User: What surface does this minibinder cover on its target, an AMIN-like domain-containing (lipo)protein from Frankiaceae?

Target: MSPAAPVMPVTPVLTGISAAHAASARADLVRFHFQLAAPSEVTARYVPTSELIQDGSGLPVAVRGRSFVKVVFHNAAAHDEQGRATAPRNLFPIRATTNVVQVRSGGDFEGVVTYFVGLRQSAPGPQVQPTVQHTGTSVIVAIPTR

Starting binder: MSYYEYEDFEEEELTEEEERLFNRLIDEAERELEEMYRRLGPGKFSMDDFVRELFRLEREIYEEVKR

Modelled complex:
């Protein structure tokens, strides 16, 4: 152990995923819980099936749904310093939602954590989008329900 | 029949212990299929084959665990 070890940046580590319907929001909320801090750069968008590909490896991502949301966390990890997974690769079956049917990992590669959210409903028109909210050490992706 | 639907699973719930086992077994199955896909390539084991096989295994494992 070095007595003068450098100060290392904190990389947010994903440790949990849950999903539930929020009737007041008319949406299913997919919550991504991070240890210590949540990443600031997060995107969520509807994607075609041609994008159901694992980042880095190019392997297929098997996720159930009629439509899909891709969630990307930049400058994040879903593994510990030993390389062991810290978050589920698969959330299925899901009972607490009306639209979300499955959440499946799309990769944990070079500081980018990707998840695909499979949906029972068809994708809405381009004016309706998922929203992203930061709350404490969590990121909440709200996916509209009809 | 769309294989992106999962209606057969919705009628039964897993306990917490069963859910942990289910997810562990699915992770193991997924890793084995990933290795097969890498080894054989899409000409012999396509992306559609991968998805169908993983979904089939998920159903099979679910039934075994709920027993």

Advisor: Mostly loops. The binder's two helices cover the target's Leu59, Pro60 and Ala62, while its N-terminal loop reaches target Phe92 and Arg95. Arginines on this surface offer partners for acidic side chains. All structures and binding changes here are computed predictions, not observations.

User: Taking the best design so far as the template, should I expect Met47 to Lys to boost binding?

Advisor: Yes, a boost is predicted, and this mutant becomes the template. In the second helix, Met47 rests against target Ile53 and Pro60. Lysine keeps the proline contact and hydrogen-bonds to the backbone of target Thr49, probably helped by its long stem and polar tip.

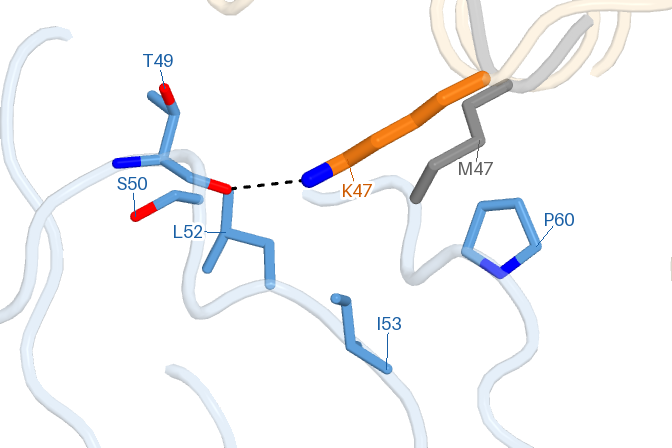
Met47 to Lys near target Thr49, Ile53 and Pro60, with the old side chain gray, the new orange and target residues blue. In every panel, a dashed line is a polar contact in that particular model; the description keeps to bonds found in a majority of the models.

User: Are Glu5 to Asp, Lys47 to Met and Phe55 to Leu an upgrade over the template?

Advisor: No, they're a large predicted downgrade, with no reliable placement of the binder. Lysine's hydrogen bond is forfeited, as is the second-helix ring lying along target Ala62, Val63 and Arg64. Blame can't be divided among the three.

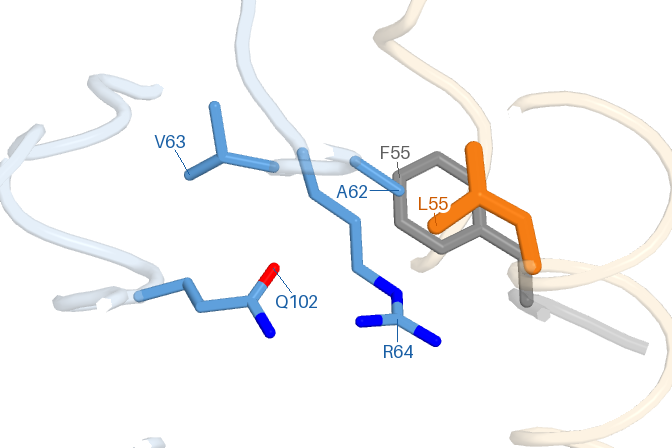
Phe55 to Leu beside target Ala62, Val63 and Arg64.

User: Would you expect Phe50 to Tyr to help the binder engage?

Advisor: No, it should hinder engagement. Both rings meet target Pro60 from the second helix, but binder Tyr37 loses that proline, perhaps unsettled by the added hydroxyl in this setting.

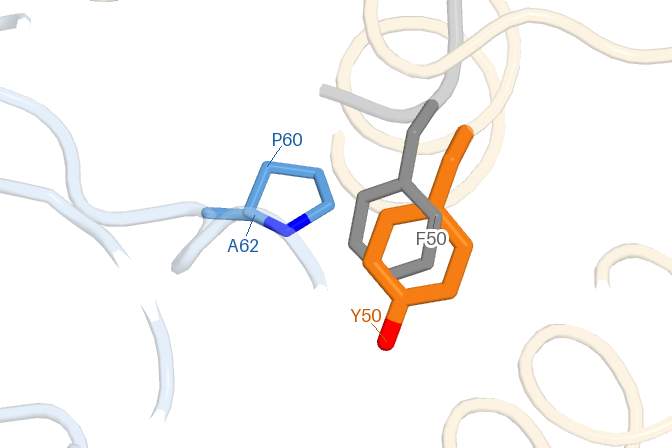
Phe50 to Tyr beside target Pro60 and Ala62.

User: Should I expect a boost from Ile26 to Arg, Arg38 to His and Val51 to Leu?

Advisor: No, expect a steep decline and an uncertain binding position. Ile26 grazes target Arg104, where another positive charge may be repelled. Arg38 touches target Leu59 and Val51 touches target Ala62, so any of these helix changes could matter.

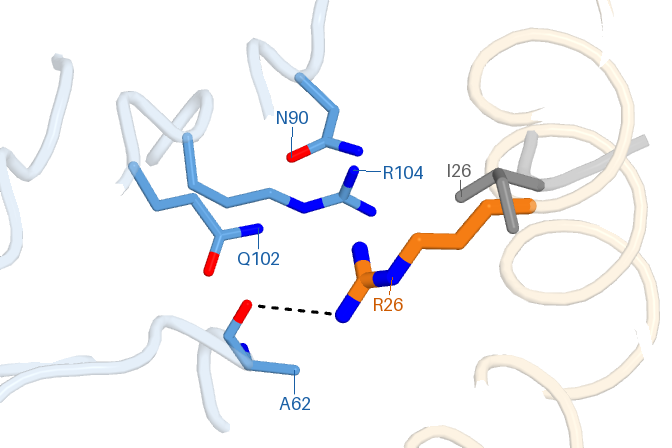
Ile26 to Arg near target Asn90 and Arg104.

User: Do Phe9 to Met, Phe55 to Trp and Tyr62 to Arg upgrade the template?

Advisor: No, the prediction is a major downgrade. Methionine gives up the loop's contact with target Phe92. Tryptophan covers the same residues as Phe55 but lacks its backbone hydrogen bond to target Arg64, and arginine loses tyrosine's bond to target Arg95.

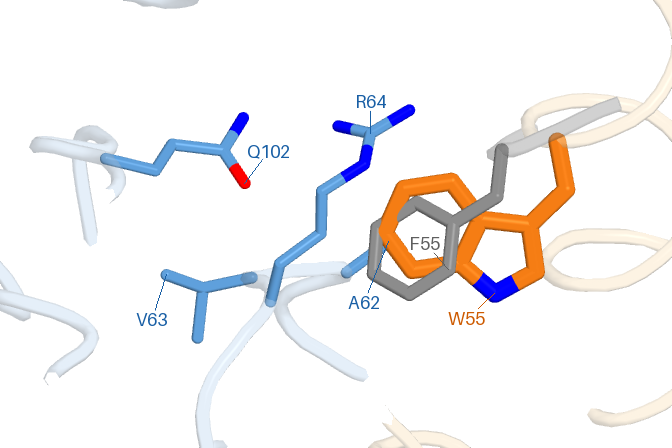
Phe55 to Trp beside target Ala62, Val63 and Arg64.

User: Would Phe55 to Tyr alone help engagement?

Advisor: No, it should hinder it severely, leaving no trustworthy model of the complex. Only a hydroxyl is added, which suggests that the site along target Ala62 to Arg64 closely fits phenylalanine's size and nonpolar character.

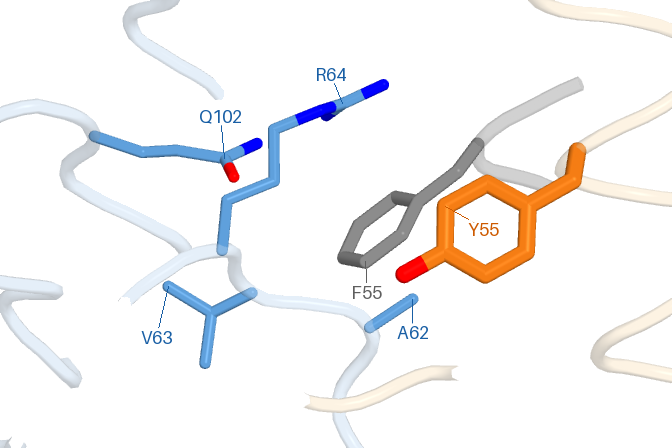
Phe55 to Tyr beside target Ala62, Val63 and Arg64.

User: Should Glu5 to Asp, Tyr37 to Phe and Lys47 to Thr boost binding?

Advisor: No, expect a decline. Asp5 stays peripheral, and Phe37 still covers target Leu59 and Pro60. The shorter threonine loses the hydrogen bond to target Thr49, a plausible cause, though not an isolated one.

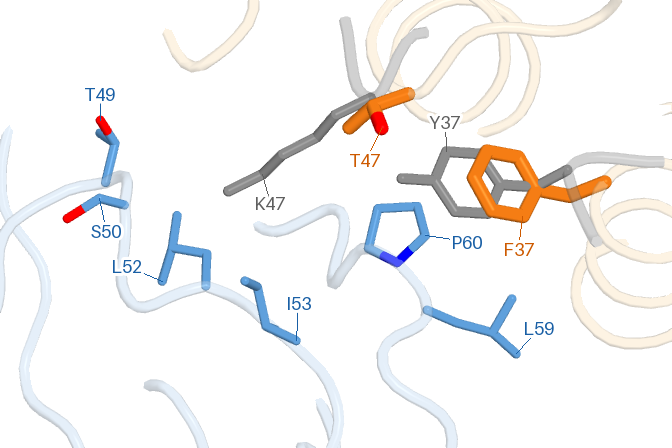
Lys47 to Thr and Tyr37 to Phe near target Thr49, Leu59 and Pro60.

User: Is Leu54 to Phe an upgrade?

Advisor: Yes, it's a predicted upgrade and the new template. From the second helix, leucine reaches only target Ala62, while the ring also meets target Arg104. Aromatic faces pair well with arginine, which may outweigh binder Glu58 losing its salt bridge there. Binder Tyr6 and Glu58 also gain contact with target Phe92.

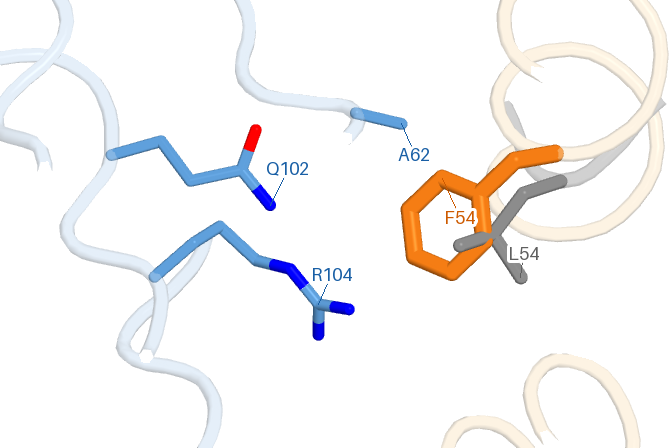
Leu54 to Phe beside target Ala62 and Arg104.

User: Would you expect Phe54 to Leu with Glu58 to Ala to help?

Advisor: No, they should badly hinder engagement, and the binder's position becomes doubtful. Alanine cannot make Glu58's salt bridge to target Arg64 or hydrogen bond to target Gln102. Earlier designs dock with Leu54, so suspicion falls mainly on the missing acid.

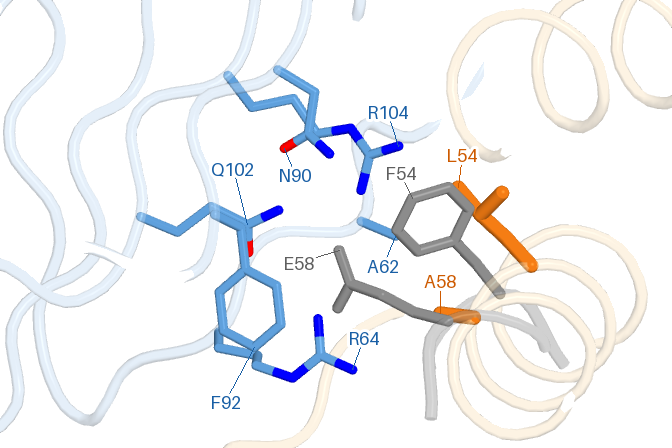
Phe54 to Leu and Glu58 to Ala near target Arg64, Gln102 and Arg104.

User: Should I expect Tyr3 to Arg and Asp27 to Glu to boost binding?

Advisor: No, expect a sharp decline. Glu27 reaches target Arg89 from the first helix, but Arg3 finds no lasting partner, and the binder's loop loses its backbone bonds to target Arg95. Positive charge may suit this arginine-rich area poorly.

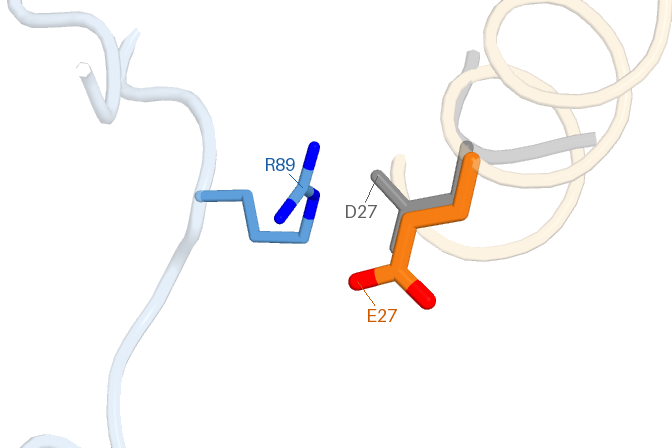
Asp27 to Glu beside target Arg89.

User: Are Glu5 to Asp and Glu11 to Phe an upgrade?

Advisor: Yes, they're a modelled upgrade, and both enter the template. The two loop glutamates only skim the target. Asp5 now forms a salt bridge with target Arg64, while Phe11 covers target Phe92 and Pro93, displacing binder Phe9, and makes a backbone hydrogen bond with target Arg95. Either change could contribute.

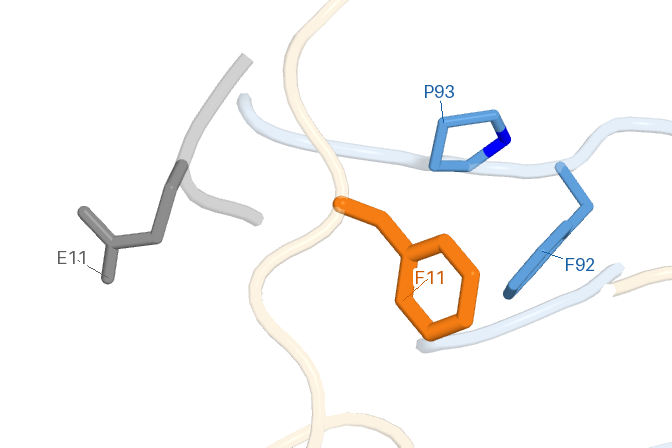
Glu11 to Phe beside target Phe92 and Pro93, with the old binder laid onto the new pose.

User: Would Tyr6 to Leu help the binder engage?

Advisor: No, predicted engagement seems unaffected, so the template stays. Tyrosine touches target Phe92, Val101 and Arg120, whereas leucine keeps the valine and picks up target Gly65.

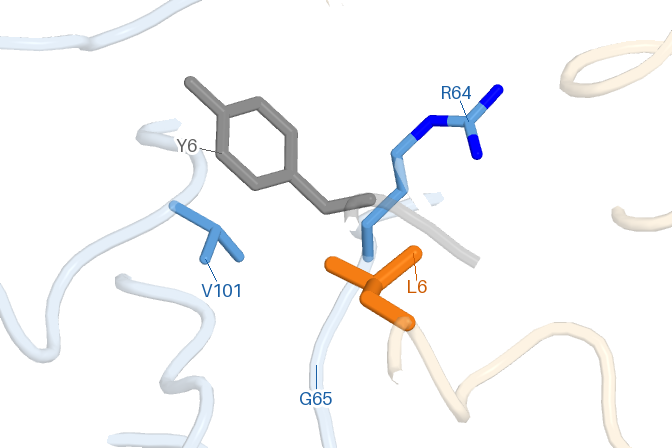
Tyr6 to Leu near target Gly65 and Val101, with the old binder laid onto the new pose.

User: Should I expect a boost from Tyr6 to Asp?

Advisor: No, expect little change, and Tyr6 stays. Aspartate trades the ring's contacts for a salt bridge to target Arg66, and binder Asp8 pairs with target Arg64. The loop apparently adapts to quite different side chains here.

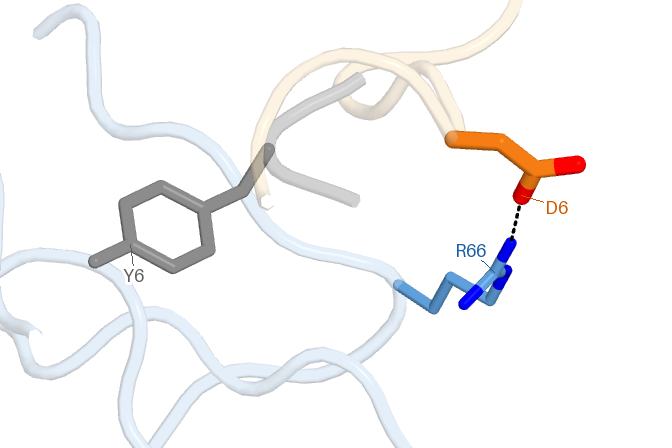
Tyr6 to Asp beside target Arg66, with the old binder laid onto the new pose.

User: Are Val51 to Trp and Phe55 to Trp an upgrade?

Advisor: No, they're a severe predicted downgrade without a dependable docking position. Both original residues touch target Ala62, and two bulky rings probably keep the helix from settling there.

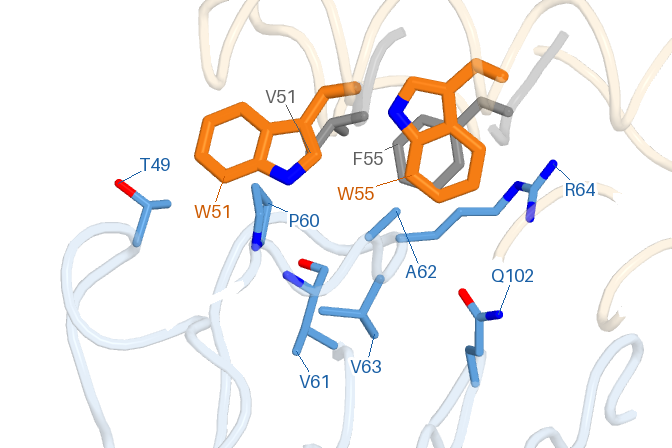
Val51 to Trp and Phe55 to Trp near target Ala62, Val63 and Arg64.

User: Would Phe11 to Glu, Arg38 to Leu and Tyr62 to Met help engagement?

Advisor: No, they should hinder it greatly. Leu38 still meets target Leu59 and Met62 meets target Pro93, but Glu11 holds on to nothing. Losing the ring is the likeliest cause, even though binder Phe9 returns to target Phe92.

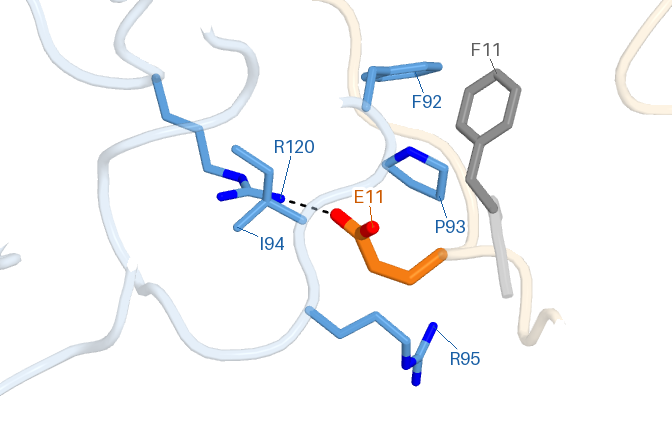
Phe11 to Glu near target Phe92, Pro93 and Arg95.

User: Should Glu34 to Met boost binding?

Advisor: No, expect about the same, and the template stands. Both side chains touch target Leu59 from the first helix, so charge seems inessential here.

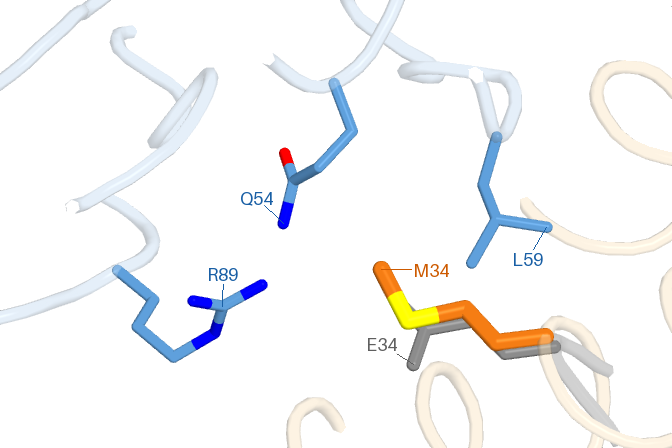
Glu34 to Met near target Leu59 and Arg89.

User: Is Glu13 to Leu an upgrade?

Advisor: No, it's a large predicted downgrade. Both loop residues lie against target Arg95, so the contacts don't explain it. Lost attraction between acid and arginine is one possibility.

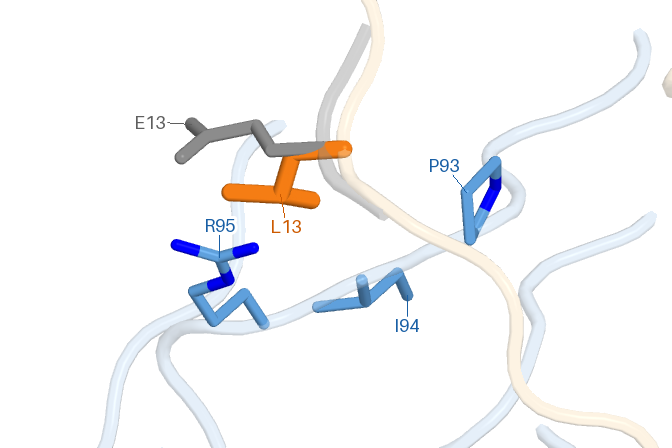
Glu13 to Leu near target Pro93 and Arg95.

User: Would you expect Phe9 to Tyr, Glu34 to Asp and Phe50 to Tyr to help?

Advisor: Yes, they should help, and all three join the template. Tyr9 stays off the target, Asp34 keeps target Leu59 and Tyr50 keeps target Pro60. Binder Tyr3 and Tyr4 gain target Leu52 and Val101, respectively, but no single change clearly accounts for the improvement. Tyr50 hurt on its own earlier, so its effect may depend on context.

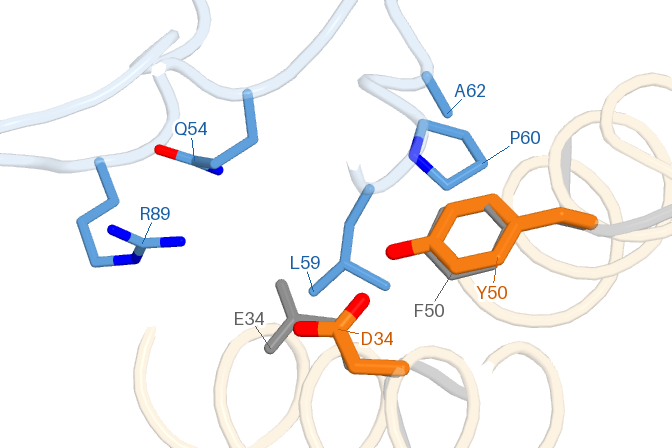
Glu34 to Asp and Phe50 to Tyr near target Leu59 and Pro60.

User: Should I expect Tyr3 to Pro, Tyr4 to Trp and Glu58 to Asp to boost binding?

Advisor: No, expect a steep decline as the binder shifts. Proline, which has no backbone NH, loses Tyr3's hydrogen bond with target Gly65. Trp4 takes Tyr3's place against target Thr49, Leu52 and Phe68, giving up the bond to target Arg120. The shorter Asp58 keeps target Arg64 but loses hydrogen bonds to target Asn90 and Gln102.

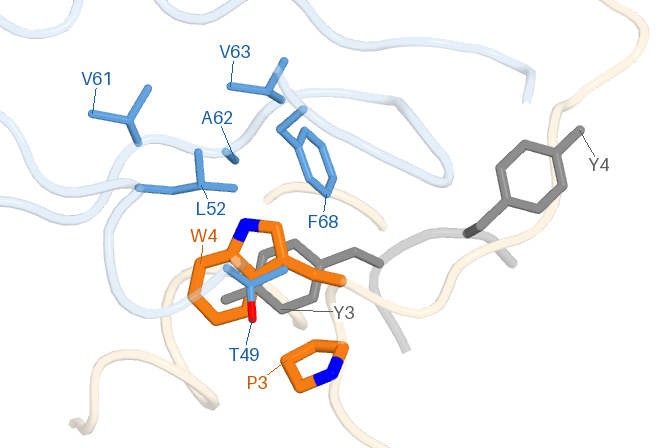
Tyr3 to Pro and Tyr4 to Trp near target Thr49, Leu52 and Phe68, with the old binder laid onto the new pose.

User: Which design is best overall?

Advisor: The template carrying Asp5, Tyr9, Phe11, Asp34, Lys47, Tyr50 and Phe54. It is predicted to bind far better than the start, with a confidently modelled interface.

Final binder: MSYYDYEDYEFEELTEEEERLFNRLIDEAERELDEMYRRLGPGKFSKDDYVREFFRLEREIYEEVKR

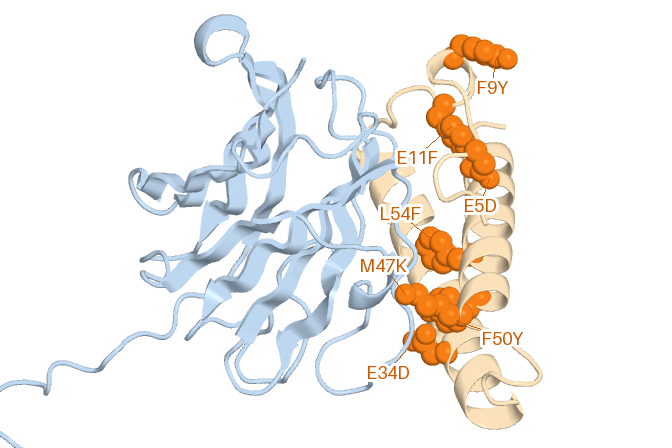
The final complex, with the target pale blue, the binder pale orange and side chains that differ from the start as orange spheres.

User: What does this target want from a binder?

Advisor: The predictions favor phenylalanines at binder positions 54 and 55, covering target Ala62 to Arg64 and Arg104, with a compact Val51 alongside and Lys47 reaching the target's Thr49 backbone. They favor acids facing the target's arginines: a full-length Glu58 and Asp5 at Arg64, and Glu13 at Arg95. In the binder's loop, the best design sets Phe11 on target Phe92 and Pro93, with Tyr3 and Tyr4 around target Gly65. Binder positions 6 and 34 look tolerant.

They argue against a hydroxyl at 55 or a nonpolar leucine at 13. Less certainly, since these changes come in groups, they disfavor extra bulk at 51 or 55, shortening Glu58, and new arginines near the target's own.